Nanobody design against a Flavobacterium terrae Por secretion protein

The target was the Por secretion system C-terminal sorting domain-containing protein from Flavobacterium terrae.

Target sequence: MDTVTFSYNTLSTSQNQIAGLKLYPNPVKEVLHIESNNTSEKSIELFNVLGKSVYKGKTINNSVNLSNVNKGVYVVKITEEEKTVTRKIVIN

Starting nanobody (numbered sequentially, not by an antibody scheme): QVQLQESGGGLVQPGGSLRLSCAASGDFFEALGEGWYRQSPGKQRELVATINLAGSTNHVYSVKGRFTISRENAKNAWYLQMNSLKPEDTGVYYCHARFVEELTSWGQGTQVTVSS

Computed backbone of the complex, before any changes:
């Protein structure tokens, strides 16, 4: 049997891949704040329950404006300097 | 990669109950939905039940009223409560999770045998 190779997206350090990550408020109405110990720009993508991407953007002043995204439950994918994590958010 | 581990299978008499559990590990991705599938002898794997990110559930007709899927987010675990079991429910049961970007993960399966 050959050696099993893990992709970098599945490494077991996942809970704190982006140190100090905070998303607020949750639930969110319009503006989601995304902060971490690193001040680097973050890329944000939202997926609905069907797995469709409904928003893609980058943070400005540690935030993204979600006012054009329908109310509902989403998985948000956050990427900072090639580190990627996902979180659940509610827009209401 | 997400790794899924089933438990709770076994041998039970008709009319009995079992509760299957699936535990997820090694994953930093939030799931869009979780589910249970089964494979009876000589048949293809088929869907049994799903629960999505919003908590909405779906059960196939043959198990409605008898089986219930549920999820415990704090434990990264989901369950299949199987009541009023019938011999035709016999098979290998697999837990399943779907993620963003069309990624999925499957458990290795747990045997359920309903026999007198």
């Amino acid at each position: 049997m050959d050696t099993v190779t893990f992709s970098y997206n599945t490494l077991s350090t996942s809970q704190n891949q982006i140190a100090g990550l905070k998303l607020y408020p949750n639930p969110v109405k319009e503006v989601l704040h995304i902060e971490s110990n690193n001040t680097s720009e973050k890329s944000i993508e939202l997926f609905n329950v069907l797995g469709k991407s409904v928003y893609k953007g980058k943070t400005i002043n540690n935030s993204v404006n979600l006012s054009n995204v329908n109310k509902g439950v989403y998985v948000v994918k956050i990427t900072e300097e090639e580190k990627t994590v996902t979180r659940k958010i509610v827009i209401n | 990669q997400v790794q899924l581990q089933e438990s709770g299978g076994g041998l039970v008499q008709p009319g009995g109950s079992l509760r299957l559990s699936c535990a997820a590990s090694g994953d930093f991705f939030e799931a869009l939905g979780e589910g249970w599938y089964r494979q009876s002898p000589g048949k293809q794997r088929e869907l049994v039940a799903t629960i999505n990110l919003a908590g909405s559930t779906n059960h196939v007709y043959s198990v409605k009223g008898r089986f219930t899927i549920s999820r415990e987010n704090a434990k990264n675990a989901w369950y299949l409560q199987m009541n009023s079991l019938k011999p035709e429910d016999t098979g290998v049961y697999y837990c399943h999770a779907r993620f963003v970007e069309e990624l999925t993960s499957w458990g290795q399966g747990t045997q359920v045998t309903v026999s007198s």

All structures and outcomes here are model-based predictions, and none has been tested experimentally.

Candidate 1. The binder bearing F28N + L53E was predicted to engage the target far less tightly than the parent, the starting design. F28 in CDR1 had no stable contact, whereas L53 in CDR2 lay against target V49, V73, Y74, V75 and K88. The variant could not be placed reliably. A charge on that largely hydrophobic patch was a plausible cause, though the edits were not separated.

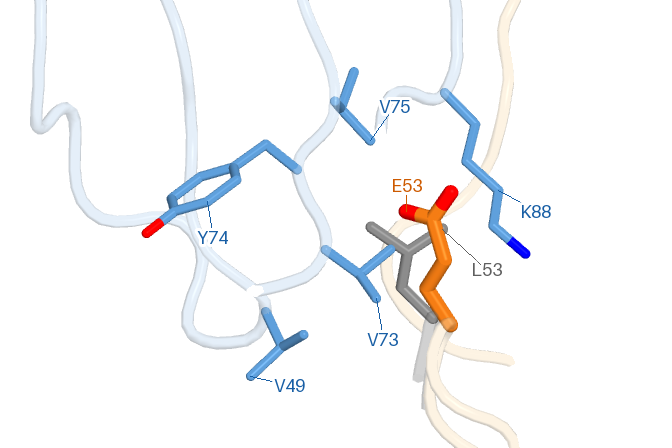
L53E laid onto the parent's pose by target V49, V73, Y74, V75 and K88, with the old side chain gray, the new one orange and target residues blue. Each close-up shows one of several predicted models, with close polar atoms joined by dashes; the discussion ignores those that don't recur across predictions.

Candidate 2. The L53G + V100Y variant was expected to bind far less tightly than the parent. Glycine removed the leucine side chain, while tyrosine put a large ring where CDR3's V100 had met target F47 and V75. No dependable binding arrangement emerged, and either lost packing or crowding could have been responsible.

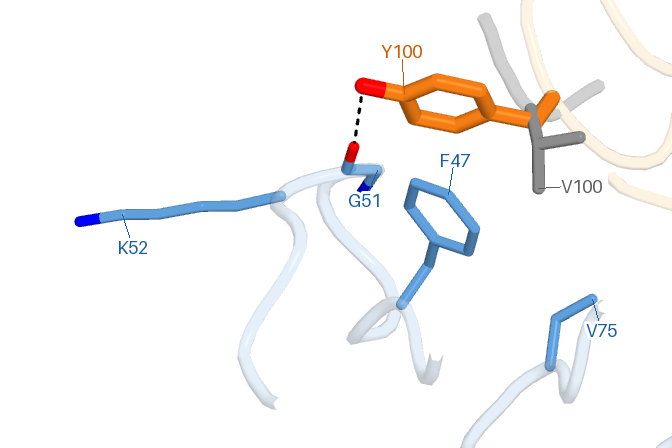
V100Y with target F47, G51, K52 and V75.

Candidate 3. D27I + E30F rendered the binder much less sticky in the model. In CDR1, D27 had grazed target S14, and I27 instead grazed F6, Y8 and Q15 as the binder shifted. E30 had rested against target V75, T86, R87 and K88. F30 kept the backbone hydrogen bond to T86 and reached N9, but left V75. Losing an acid beside basic R87 and K88 may have contributed.

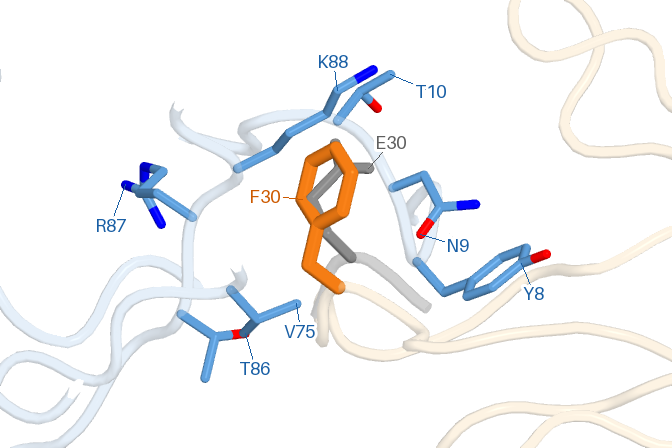
E30F with the old binder laid onto the new pose, by target N9, V75, T86, R87 and K88.

Candidate 4. For R98F, predicted binding deteriorated sharply. R98 in CDR3 had hydrogen-bonded to the backbone of V49 in a target loop, which a phenylalanine side chain cannot do. The variant had no trustworthy placement, suggesting that the arginine helped anchor the binder.

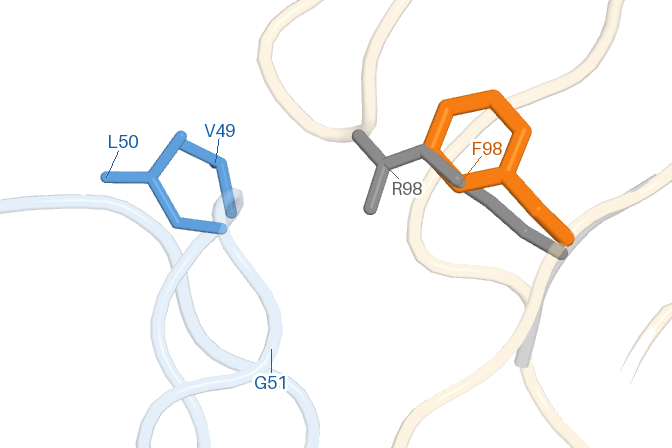
R98F laid onto the parent's pose by target V49, L50 and G51.

Candidate 5. G26D left the binder about on par with the parent in predicted binding. Neither residue at this CDR1 position made lasting contact with the target. The binder moved and its Q1 met target F6, to no evident benefit. The starting design remained the parent.

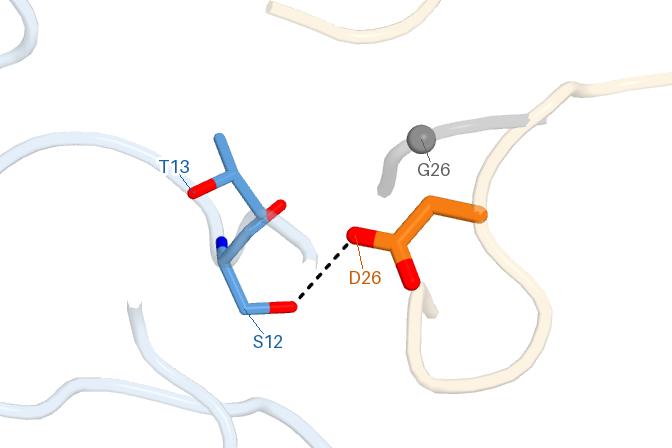
G26D with the old binder laid onto the new pose, by target S12 and T13.

Candidate 6. The binder bearing A54F was predicted to engage the target far less tightly than the parent. A54 in CDR2 had only brushed target V49 and V73. F54 pressed against both, and the binder shifted. The extra hydrophobic contact did not help, perhaps because the ring pushed the binder out of a better fit.

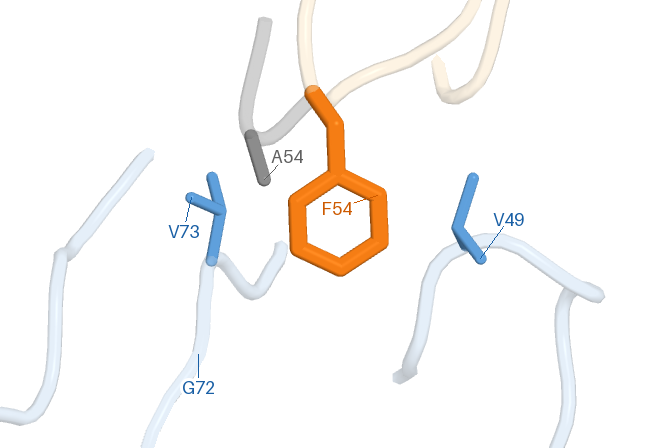
A54F with target V49, G72 and V73.

Candidate 7. Taken alone, L53P was expected to bind less tightly than the parent. P53 kept target V49 and made a backbone hydrogen bond to K88, but gave up V73, Y74 and V75. As the binder moved, its F29 met target T84, its R98 lost the bond to V49, and its V100 left V75. Proline was probably too short and rigid to stand in for leucine.

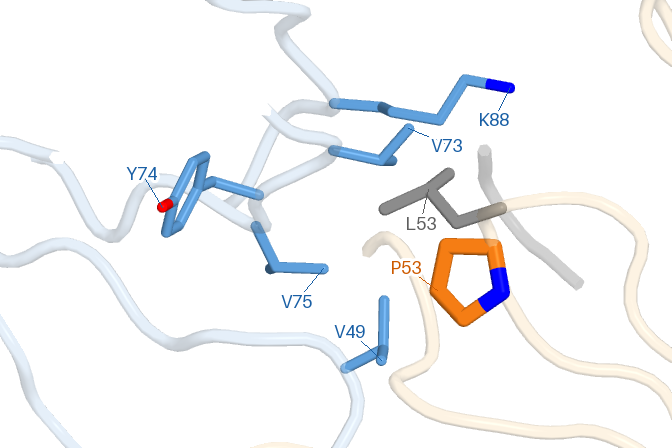
L53P with target V49, V73, Y74, V75 and K88.

Candidate 8. L32I rendered the binder less sticky in the model. L32 in CDR1 had contacted target G51 and V75, whereas I32 reached only V75, and the binder's R98 lost its hydrogen bond to V49. The two side chains are equal in size, so isoleucine's branching near the backbone likely fitted less well.

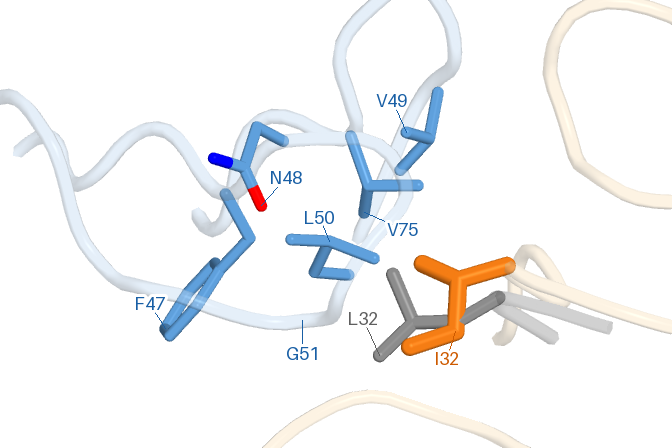
L32I with target F47, V49, G51 and V75.

Candidate 9. With F29H, predicted binding improved. Both phenylalanine and histidine only skimmed target T86 from CDR1, although the binder's position changed. The contacts did not explain the gain, but a polar residue may have suited this edge of the interface. This candidate became the parent.

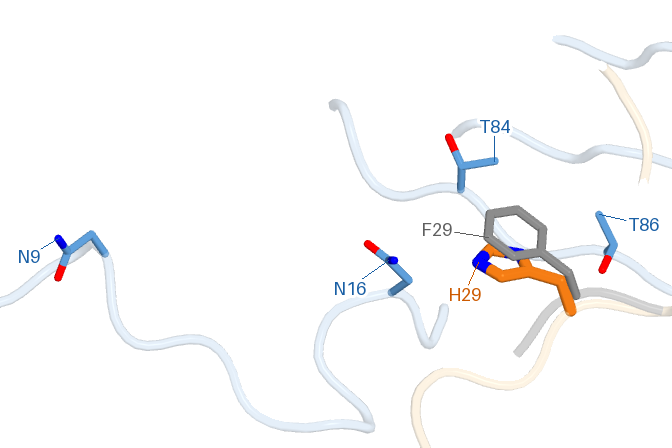
F29H with target N9, N16, T84 and T86.

Candidate 10. L53F + A54G made the binder far inferior to the new parent in predicted binding. F53 kept the leucine's contacts and added target N48. G54 only brushed V49, where A54 had by now settled against V73. The binder shifted and lost the bond from its R98 to target V49. Ring bulk, the missing methyl group or a looser CDR2 backbone could each have been the cause.

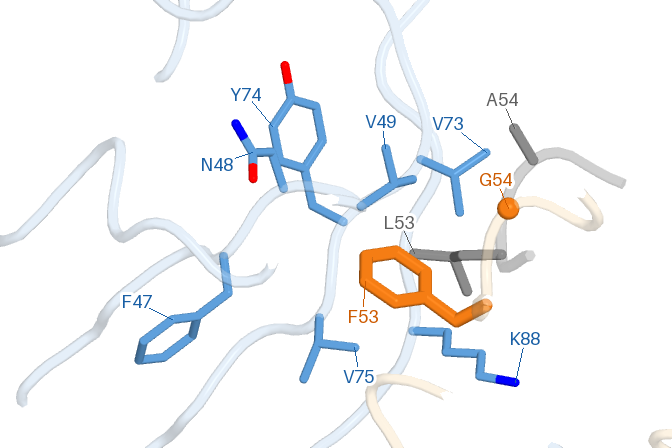
L53F + A54G with target N48, V49, V73, Y74, V75 and K88.

Candidate 11. The binder bearing E30K + A54T was predicted to engage the target far less tightly than the parent. K30 retained target R87 and the backbone bond to T86, but lost V75 and K88 as the binder moved. T54 touched V73, as alanine had. A positive charge beside R87 and K88 was probably unfavorable, although threonine's extra bulk may have shared the blame.

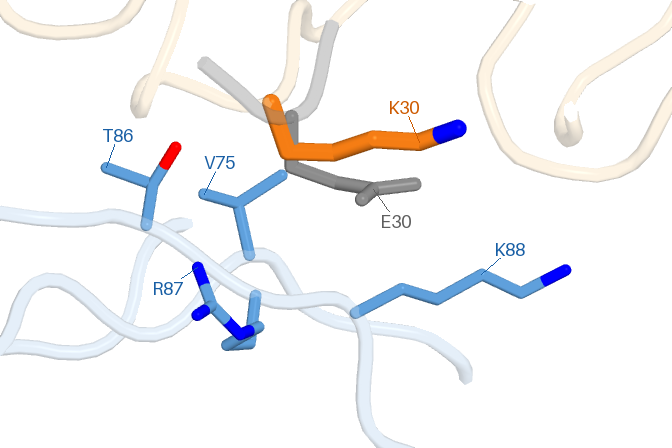
E30K with target V75, T86, R87 and K88.

Candidate 12. On its own, A54V was expected to bind less tightly than the parent. V54 still met target V73, but the binder shifted and its R98 lost the bond to V49. Its E101, in CDR3, gained contact with target F47 while approaching the like-charged E45. Together with A54F, this suggested little room for anything larger than alanine.

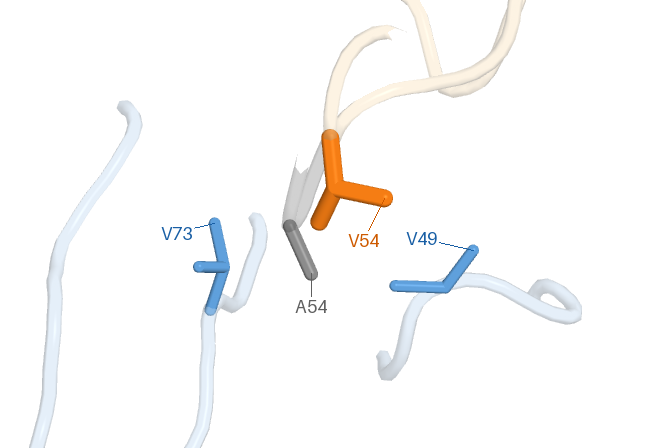
A54V with target V49 and V73.

Candidate 13. H29E rendered the binder stickier in the model. E29 sat against target T86, which histidine had only skimmed, while the binder shifted and its L53 left V49. The closer contact may have helped, as may an acid near a strand carrying basic residues, though E29 formed no salt bridge. This candidate became the parent.

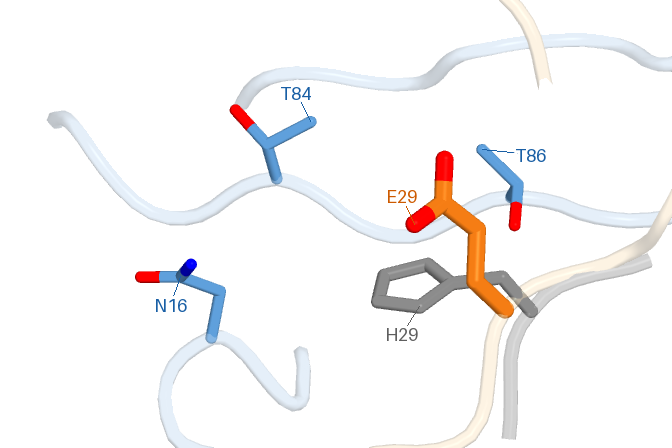
H29E with target N16, T84 and T86.

Candidate 14. For E30Y, predicted binding deteriorated sharply. Y30 kept target T86, R87 and K88, including the backbone hydrogen bond, but lost V75, as F30 and K30 had. This lone edit showed that the backbone bond was not enough. Glutamate's charge, its fit against V75, or both appeared to matter.

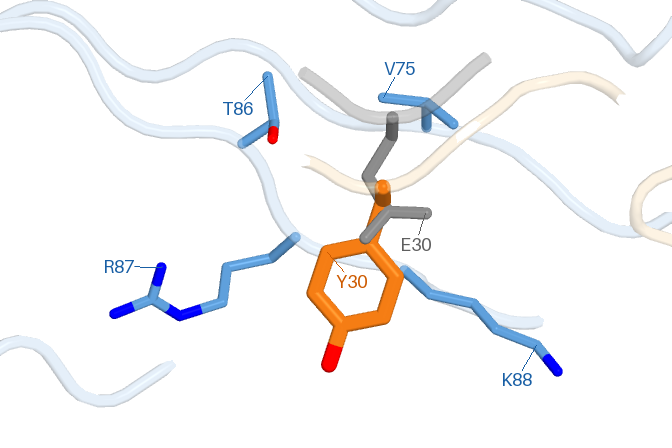
E30Y with target V75, T86, R87 and K88.

Candidate 15. L53I + L103R made the binder superior to the parent in predicted binding. L53 had been contacting target V73, Y74 and K88. In a shifted arrangement, I53 kept V73 and K88, gave up Y74 and regained V49. Position 103 in CDR3 had no persistent contact as leucine or arginine. Isoleucine may have fitted the patch better, but neither edit was tested alone. Both were carried into the new parent.

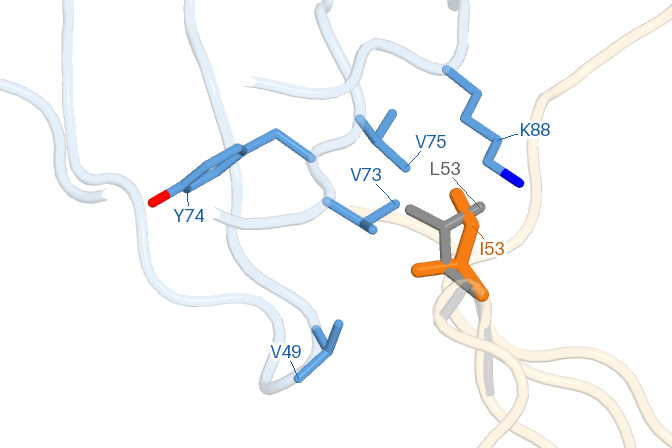
L53I with target V49, V73, Y74, V75 and K88.

Candidate 16. The binder bearing L32K was predicted to engage the target far less tightly than the parent. L32 had rested on target V75, and with lysine the model found no convincing placement. Burying a charge against that hydrophobic residue was the likely difficulty, and the parent was kept.

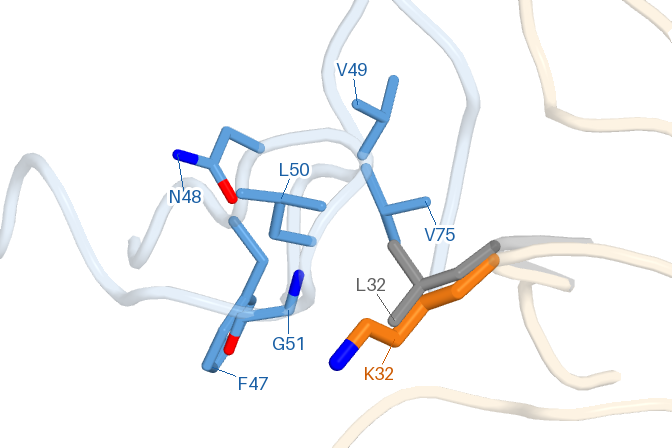
L32K laid onto the parent's pose by target F47, V49, G51 and V75.

The best design overall was candidate 15, carrying F29E + L53I + L103R relative to the start. It was predicted to bind far better than the starting nanobody, with a confidently modelled interface.

Final sequence: QVQLQESGGGLVQPGGSLRLSCAASGDFEEALGEGWYRQSPGKQRELVATINIAGSTNHVYSVKGRFTISRENAKNAWYLQMNSLKPEDTGVYYCHARFVEERTSWGQGTQVTVSS

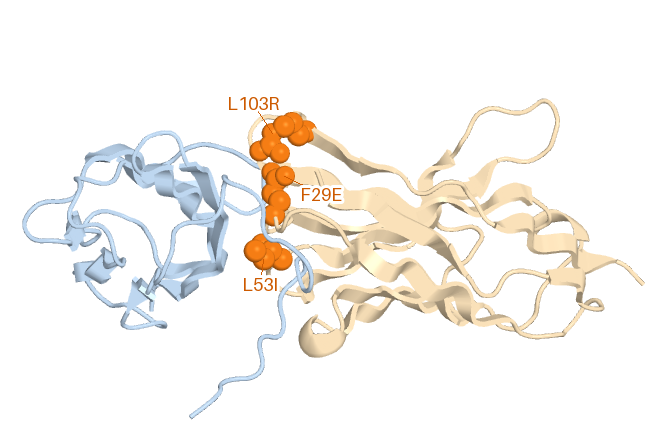
The whole final complex, with the target pale blue, the binder pale orange and side chains that differ from the start as orange spheres.

The predictions favored a binder that covered the target's hydrophobic strand residues F47, V73 and V75, and the loop residue V49, with modest aliphatic side chains. These were leucine at binder position 32, isoleucine or leucine at 53, alanine at 54 and valine at 100, although valine was replaced only alongside another edit.

Around that patch, they favored glutamate at binder position 30, against target V75 and T86 to K88, and arginine at 98, bonded to the V49 backbone. Every candidate that lost this bond fared worse. Binder E101 formed a salt bridge with target K77 but lay close to E45, and was never varied. At position 29, histidine beat phenylalanine and glutamate beat histidine, though E29 was not among the final design's main contacts.

The predictions argued against charges on the hydrophobic patch, proline at 53, isoleucine at 32, extra bulk at 54, and replacing E30 or R98. Every candidate that introduced phenylalanine or tyrosine at the interface fared far worse, even when it gained contacts.